Designing an antibody against a glycine-rich loop

A loop made of glycines and cysteines gives an antibody little to hold. Side chains are small or absent, so much of the available surface is polar backbone, which needs hydrogen-bond partners once it is shielded from water. Such a loop, with charged residues and beta strands nearby, forms the site considered here on a CGCGG family rSAM-modified RiPP protein from an unclassified Natrinema.

The target sequence, possibly one domain of the protein: MTQDVSGVEPVTRSQHDASWSANLEGPEHAADRDLLLEQAKDAIDATADGFHVNLVTHGDHGHPETYLWDELEAAFDGIRLEYVDRCGCGGHVTRVHVGGE

The starting antibody Fv: VH: EVQLLESGGGLVQPGGSLRLSCAASGFTLSDYGMSWVRQAPGKGLEWVSAINKYDGNTYYADSVKGRFTISRDNSKNTLYLQMNSLRAEDTAVYYCARRSLEALDGLDLWGRGTLVTVSS VL: QSVLTQPPSVSAAPGQKVTISCSGSSSNIGDGEVSWYQQLPGTAPKLLIYDNNKRPSGIPDRFSGSKSGTSATLGITGLQTGDEADYYCGTEDFSLKRYVFGGGTKLTVL

In silico complex, binder last:
């Protein structure tokens, strides 16, 4: 039986020339934090300068500031991170502003 | 079969209280964020309240804050809306709705609604 | 008055195309993801479009969505009489810290 090594494609395959959201709170993200981190970086790479991406991360990993933000700041120059307080429907939101403050 | 079923609506006088129930079947309620949305007769949709699936934090529209309380009982797979100090403008069909696991904001499952009438 | 503005009504003949607009602000449509809901007469709303342009399973591809700046658009092609309904846009407003709906658009198929 051949095991599917990845059940989740990147949240996008195209460059986003507008602000958007990447869903990183699926069961596969809960089970695999390295996948979550890889896809977070891919989402930022896919976001055009002057726009943002909302990274919606699974709550089982806790607050993203504790495991995600240092990794993103190490991987990318010229991004600004903020935590977005939402009306409570889903996971934690890190808004990543690409290409400026 | 995946369903939400609201109950507990009815006629109540201003200043009264009412508790709505929303029974979930075919899925585990605590795996999802849940919302209450209302619709006054002949009017549009108004978001009322939500509960977060991860930490159970609750959120309310300003028009109901301090008067309404959303809660859930995971052992009964049921969502509740406790409505106190009811006013005529609270008259509406009340829907419970489930947040999609795929959508960031989308409500992918709705109940049939229950009518609350606040009148003297 | 709704935070998101929709035209109160639109109409078109069977087989034609219609668009329904939804205008908001940077704190809602600009920063968030737009959903569209269909409410057939006498029924509960149903999710039609989520995350600006994605369709749930079972929604035919003649329904489409887009977002540009602080505005969103629902497109419906190949209109059928069964499409006669009220249509609502919805999104989170990050400044108000609540979910907001548009006022709704009544689609009449003539």
């Amino acid at each position: 039986m051949t095991q599917d090594v990845s059940g989740v494609e990147p949240v996008t395959r195209s460059q986003h020339d507008a602000s958007w959201s990447a869903n990183l709170e699926g069961p596969e993200h809960a089970a695999d934090r390295d996948l979550l981190l890889e896809q977070a970086k891919d989402a930022i790479d896919a976001t055009a300068d002057g726009f943002h991406v909302n990274l919606v991360t699974h709550g089982d990993h806790g607050h993203p500031e504790t495991y995600l933000w240092d990794e993103l700041e190490a991987a990318f120059d010229g991004i600004r991170l903020e935590y977005v307080d939402r009306c409570g429907c889903g996971g934690h939101v890190t808004r990543v502003h690409v290409g400026g403050e | 079969e995946v369903q939400l079923l609201e109950s507990g609506g009815g006629l109540v006088q201003p200043g009264g209280s009412l508790r709505l129930s929303c029974a979930a079947s075919g899925f585990t309620l605590s795996d999802y964020g849940m919302s209450w949305v209302r619709q006054a007769p002949g009017k549009g949709l108004e978001w009322v309240s939500a509960i977060n699936k991860y930490d159970g934090n609750t959120y309310y529209a300003d028009s109901v804050k301090g008067r309404f309380t959303i809660s859930r009982d995971n052992s009964k797979n049921t969502l509740y809306l406790q409505m106190n100090s009811l006013r005529a403008e609270d008259t509406a069909v009340y829907y419970c709705a489930r947040r999609s696991l795929e959508a960031l904001d989308g409500l992918d499952l709705w109940g049939r609604g229950t009518l609350v009438t606040v009148s003297s | 008055q709704s935070v998101l503005t929709q035209p109160p009504s639109v109409s078109a003949a069977p087989g034609q195309k219609v668009t329904i607009s939804c205008s908001g602000s940077s704190s809602n449509i600009g920063d968030g993801e737009v959903s569209w809901y269909q409410q057939l007469p006498g029924t509960a709303p149903k999710l039609l479009i989520y995350d600006n342009n994605k369709r749930p399973s079972g929604i035919p591809d003649r329904f489409s969505g887009s977002k540009s700046g602080t505005s969103a658009t629902l497109g419906i092609t190949g209109l059928q009489t069964g499409d006669e309904a009220d249509y609502y846009c919805g999104t989170e407003d990050f400044s108000l810290k609540r979910y907001v709906f548009g006022g709704g658009t009544k689609l009449t198929v003539l």

HC and LC mark the antibody's heavy and light chains, and residues without either label belong to the target. Numbering runs sequentially along each chain. All structures and binding effects here are computed, and only experiments could confirm them. Each mutant is made from, and compared with, the best design so far, called the incumbent.

Mutant 1. HC G33D puts an aspartate in CDR-H1, where the glycine only grazes C89. This replacement is predicted to strengthen binding, and it joins the incumbent. The aspartate rests against C89 and hydrogen-bonds to the G90 backbone, while HC R99 loses both its contact with G90 and an unfavorable approach to R86. The gains apparently outweigh placing a negative charge near E25.

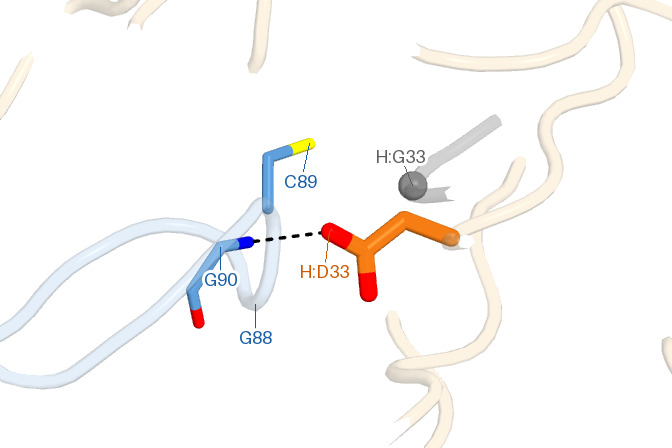
HC G33D beside G88, C89 and G90, with the old side chain in gray, the new one in orange and target residues in blue. Only one of the repeated predictions is pictured each time, with dashes for its possible hydrogen bonds; only those that persist from model to model count as bonds in the text.

Mutant 2. HC A103I enlarges a CDR-H3 alanine that brushes N23. It is expected to weaken binding greatly. The complex cannot be modelled reliably, so a lack of room for the branched side chain is only a guess.

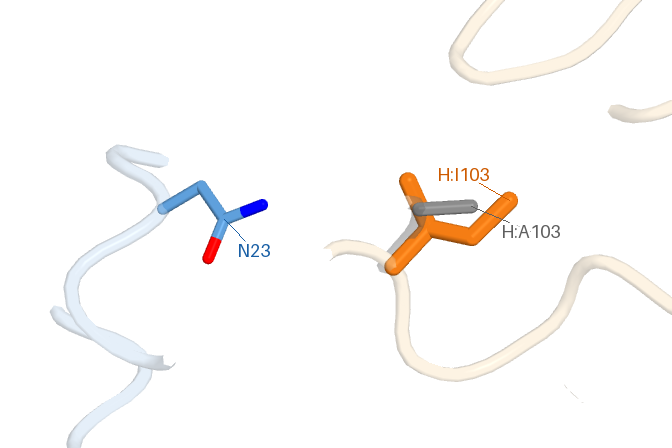
HC A103I near N23, laid onto the earlier design's pose.

Mutant 3. HC Y54F removes the hydroxyl from a CDR-H2 tyrosine that hydrogen-bonds to E25 and lies against E25, H58, G59, G90 and G91. Alongside it, LC F94N replaces a CDR-L3 ring resting on V84 and R86. Owing to this pair, the modelled complex weakens sharply. HC F54 loses E25 but keeps its other neighbors, and LC N94 only skims the target. Either loss could be responsible.

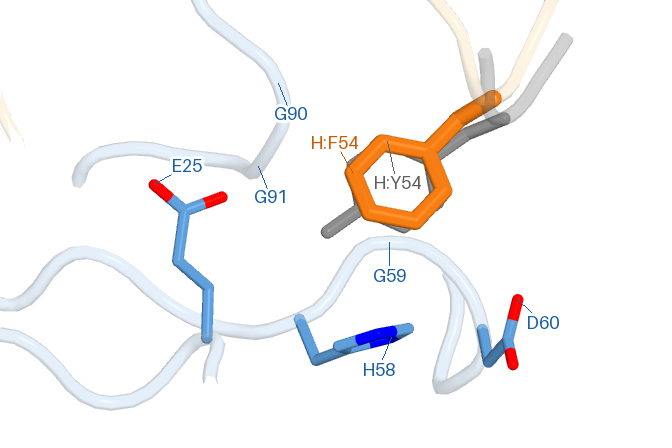
HC Y54F with E25, H58, G59, G90 and G91.

Mutant 4. HC A50N introduces an amide at a CDR-H2 position in faint contact with C89. What happens to predicted binding is that it drops steeply. No dependable structure emerges, though the space beside the target loop may suit only a small residue.

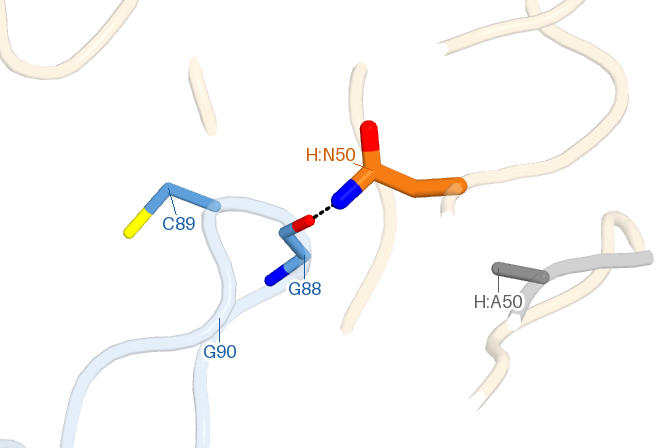
HC A50N beside G88, C89 and G90.

Mutant 5. HC Y59L replaces a ring lying against C87 and G88. HC L104Q changes a leucine that nestles among S21, N23 and V56 and bonds to R86 through its backbone. Together, these replacements are predicted to weaken binding severely. The binding geometry becomes uncertain. Lost packing is plausible at both positions, but their effects cannot be separated.

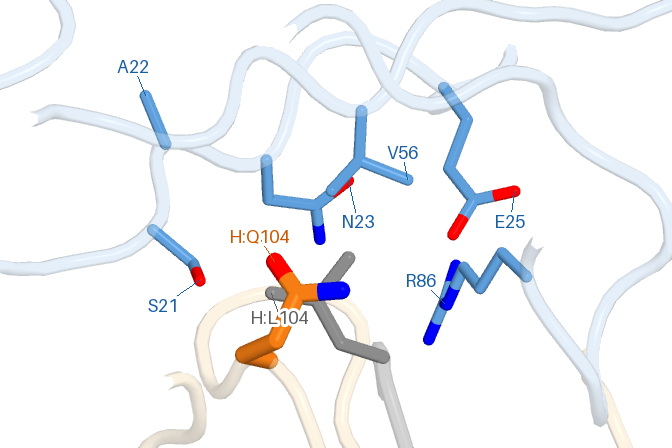
HC L104Q with S21, N23, V56 and R86.

Mutant 6. HC D33Y replaces the aspartate touching C89 and G90, and LC D31W replaces one that forms a salt bridge with R95 and a backbone hydrogen bond to N54. The pair is expected to make binding much weaker. The new contacts cannot be assigned with confidence; added bulk, lost carboxylates or both may be the cause.

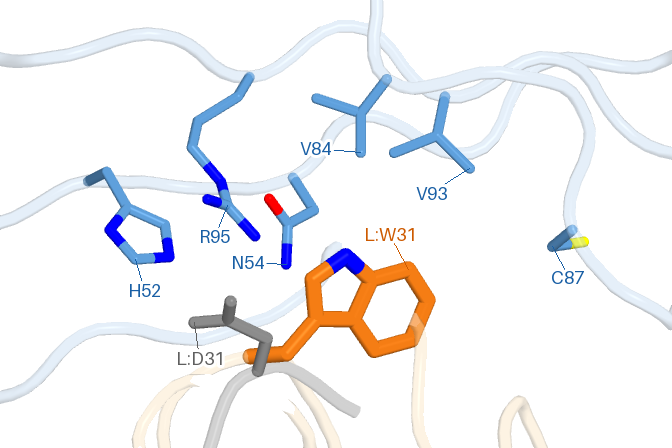
LC D31W with H52, N54, V84 and R95.

Mutant 7. HC Y54L exchanges the tyrosine spanning E25, H58 and the nearby glycines for leucine. With this replacement, the predicted complex weakens markedly. There is no trustworthy arrangement to inspect, but leucine lacks both the flat ring and the hydroxyl that seem to suit this surface.

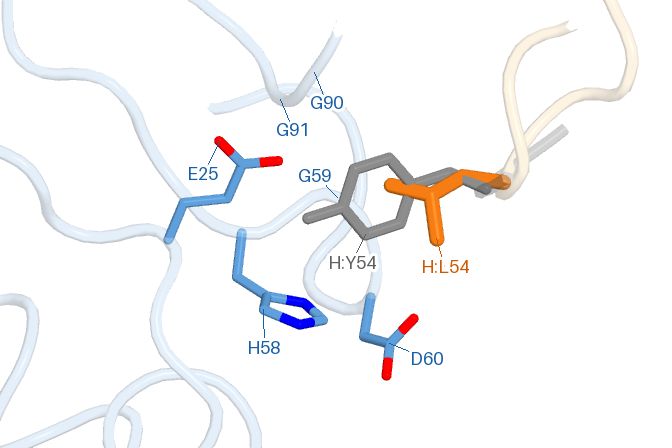
HC Y54L laid onto the earlier design's pose, near E25, H58, G59 and G90.

Mutant 8. HC Y54H puts a smaller, polar ring in place of the same E25-bound tyrosine. Computed binding goes down a long way. Histidine hydrogen-bonds to the G59 backbone and touches G59 and G90, but loses E25, H58 and G91. A polar ring alone appears insufficient without tyrosine's reach.

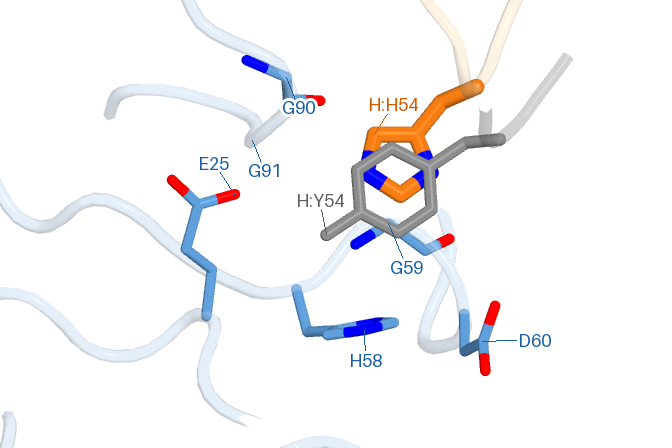
HC Y54H with E25, H58, G59, G90 and G91.

Mutant 9. HC N52Y replaces a CDR-H2 asparagine that hydrogen-bonds to the backbone of G88 and G90, while HC Y54I removes the tyrosine bonded to E25. This double replacement is predicted to weaken binding greatly. The antibody has no well-defined placement. The result fits the other losses of HC Y54, so it says little about HC N52Y alone.

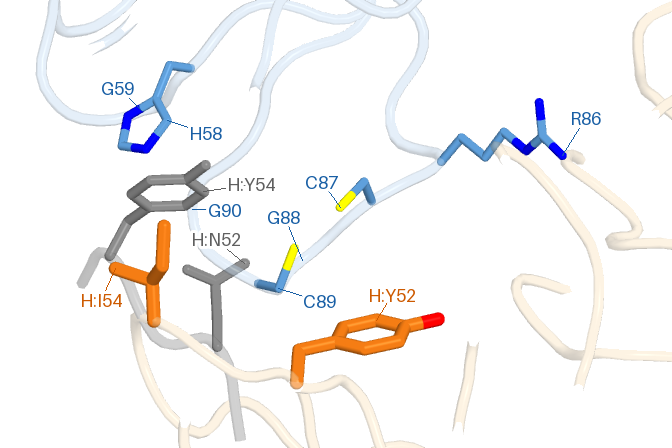
HC Y54I and HC N52Y near H58, G59 and the stretch from R86 to G90.

Mutant 10. LC E33F replaces a CDR-L1 glutamate that hydrogen-bonds to S21. It is expected to weaken binding. The ring settles against S21, A22, N23 and V56, and LC D31 gains hydrogen bonds to S21 and H52. These gains do not explain the decline; perhaps the glutamate's own bond or charge is worth more.

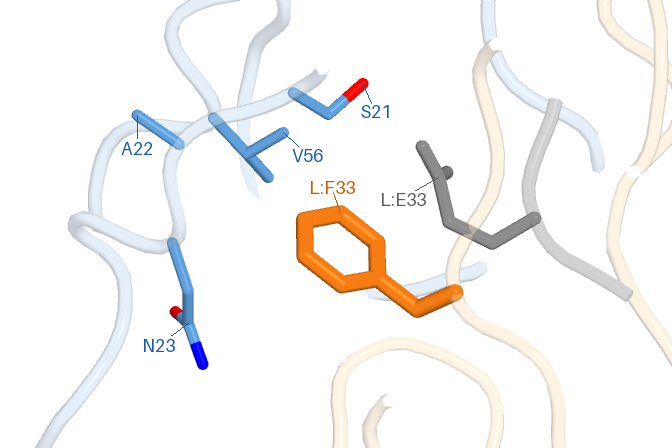
LC E33F with S21, A22, N23 and V56.

Mutant 11. HC N52E puts a longer, charged side chain where asparagine holds the backbone of G88 and G90. Owing to this replacement, the modelled complex becomes far weaker. Its geometry is unresolved, but a carboxylate cannot donate hydrogen bonds as an amide can, and the extra length may fit poorly.

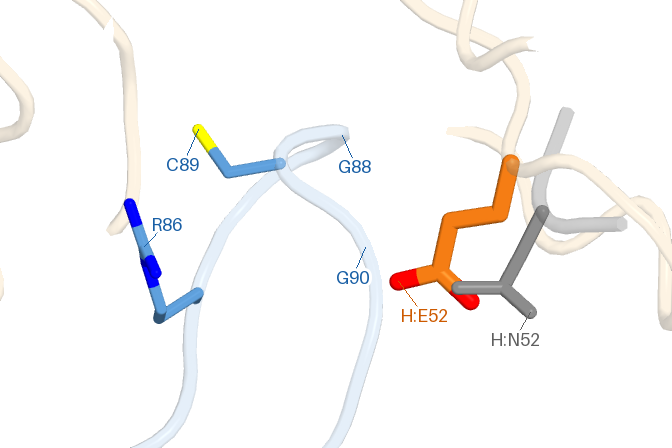
HC N52E beside R86, G88, C89 and G90.

Mutant 12. HC D33N neutralizes the aspartate that sits near E25, touches C89 and bonds to G90. Predicted binding goes down. Asparagine still touches C89 but bonds to that residue's backbone instead of G90's, and HC Y54 loses contact with G90. Holding G90 seems to matter more than relieving repulsion from E25.

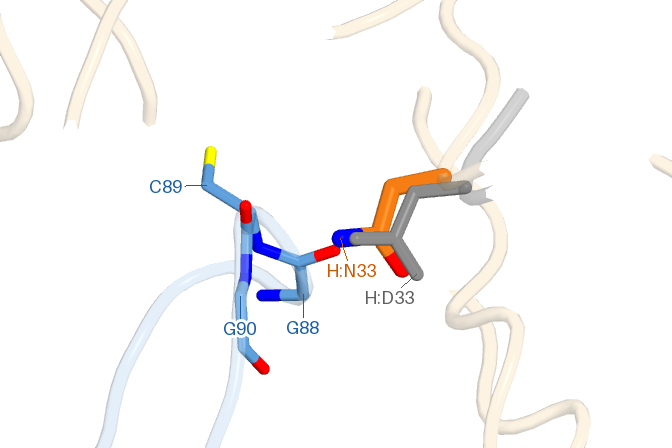
HC D33N beside G88, C89 and G90.

Mutant 13. HC Y59I replaces the ring on C87 and G88, and HC R99P replaces the CDR-H3 arginine paired with E25. The combination is predicted to weaken binding. Isoleucine keeps the tyrosine's neighbors, whereas proline makes no lasting target contact. The missing salt bridge or an altered loop shape is a likely cause, although neither replacement is tested alone.

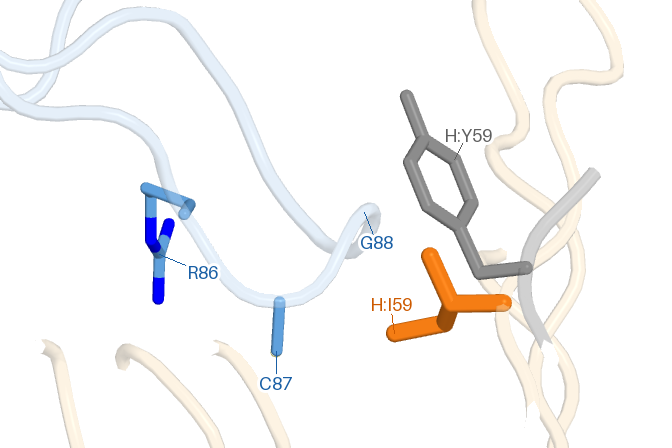
HC Y59I with R86, C87 and G88.

Mutant 14. HC D105N neutralizes a CDR-H3 aspartate that has no persistent contact with the target. It is expected to improve binding, and it joins HC G33D in the incumbent. The asparagine has no steady partner on the target either, so contacts do not explain the gain. An effect on loop shape or overall charge is possible.

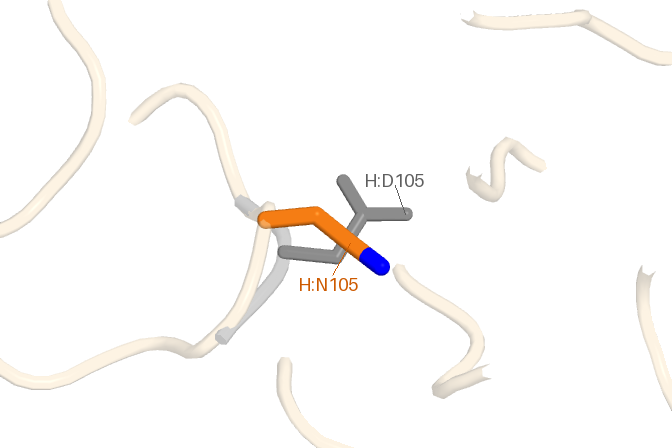
HC D105N, with no target residue close enough to be drawn.

Mutant 15. HC N52R replaces the asparagine that, in this incumbent, bonds to the G90 backbone. With arginine there, the predicted complex weakens. It touches G90, bonds to the R86 backbone and forms a salt bridge with D85, but the G90 bond disappears, LC K97 loses D85, and HC Y54 no longer rests against E25. The new interactions appear to come at the expense of existing ones.

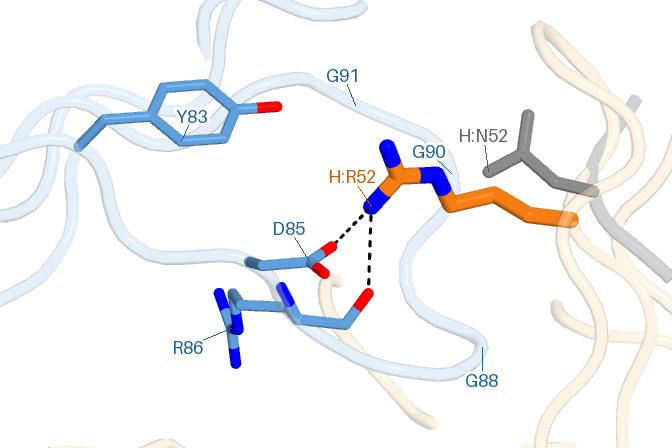
HC N52R with D85, R86, G88 and G90.

Mutant 16. HC L101F and HC L107F turn two CDR-H3 leucines, neither in steady contact with the target, into phenylalanines. What happens to predicted binding is that it goes up, and both replacements are kept. HC F101 lies across E25, G26 and P27 and makes a backbone hydrogen bond to N23, while HC R99 gains a bond to the C89 backbone. HC F107 still has no regular target partner. The contacts point toward HC F101, but an indirect contribution from HC F107 cannot be excluded.

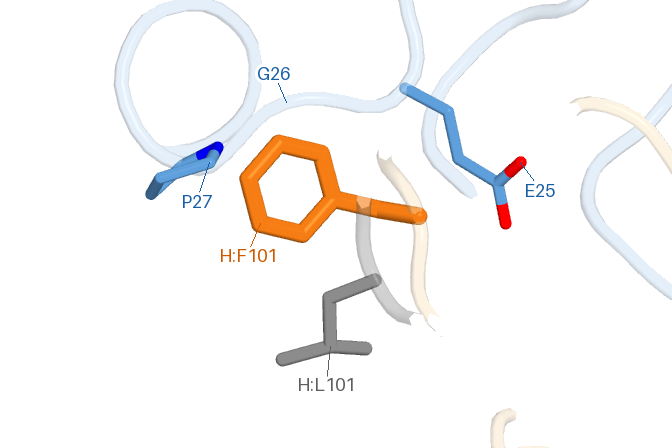
HC L101F beside E25, G26 and P27.

The best design overall carries HC G33D, HC L101F, HC D105N and HC L107F. Its interface is modelled with confidence, and it is predicted to bind far better than the starting antibody.

Its sequence: VH: EVQLLESGGGLVQPGGSLRLSCAASGFTLSDYDMSWVRQAPGKGLEWVSAINKYDGNTYYADSVKGRFTISRDNSKNTLYLQMNSLRAEDTAVYYCARRSFEALNGFDLWGRGTLVTVSS VL: QSVLTQPPSVSAAPGQKVTISCSGSSSNIGDGEVSWYQQLPGTAPKLLIYDNNKRPSGIPDRFSGSKSGTSATLGITGLQTGDEADYYCGTEDFSLKRYVFGGGTKLTVL

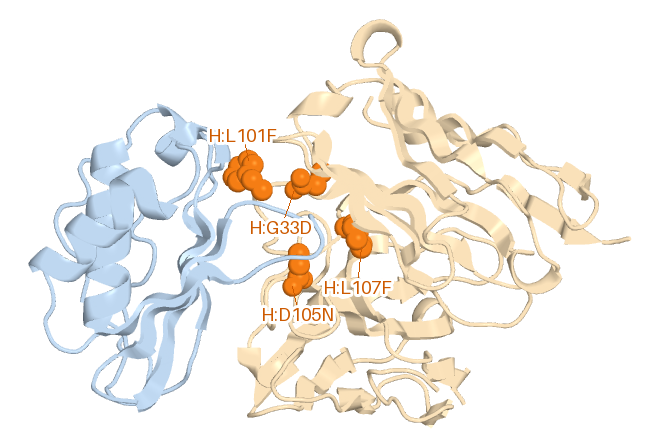
The whole final complex, with the target in pale blue, the antibody in pale orange and side chains that differ from the start as orange spheres.

For this target, the predictions favor short polar side chains that meet the glycine-rich loop's backbone, namely HC D33 and HC N52. Around them, they favor flat rings: HC Y54 reaching E25, HC F101 over G26 and P27, and HC Y59 against C87 and G88. HC L104 and LC F94 add nonpolar contact with V56 and V84. Among these packing positions, only HC Y54 is tested by single replacements. Away from direct contact, neutral HC N105 is preferred to aspartate.

Charged residues complete the modelled interface, with HC R99 paired to E25, LC D31 to R95 and LC E33 hydrogen-bonded to S21. LC E92 pairs with R86 and LC K97 touches D85, though neither is varied here. The predictions argue against enlarging HC A50 or HC A103, lengthening HC N52, replacing HC Y54, or trading an established polar interaction for a bulky residue simply because it touches more of the target.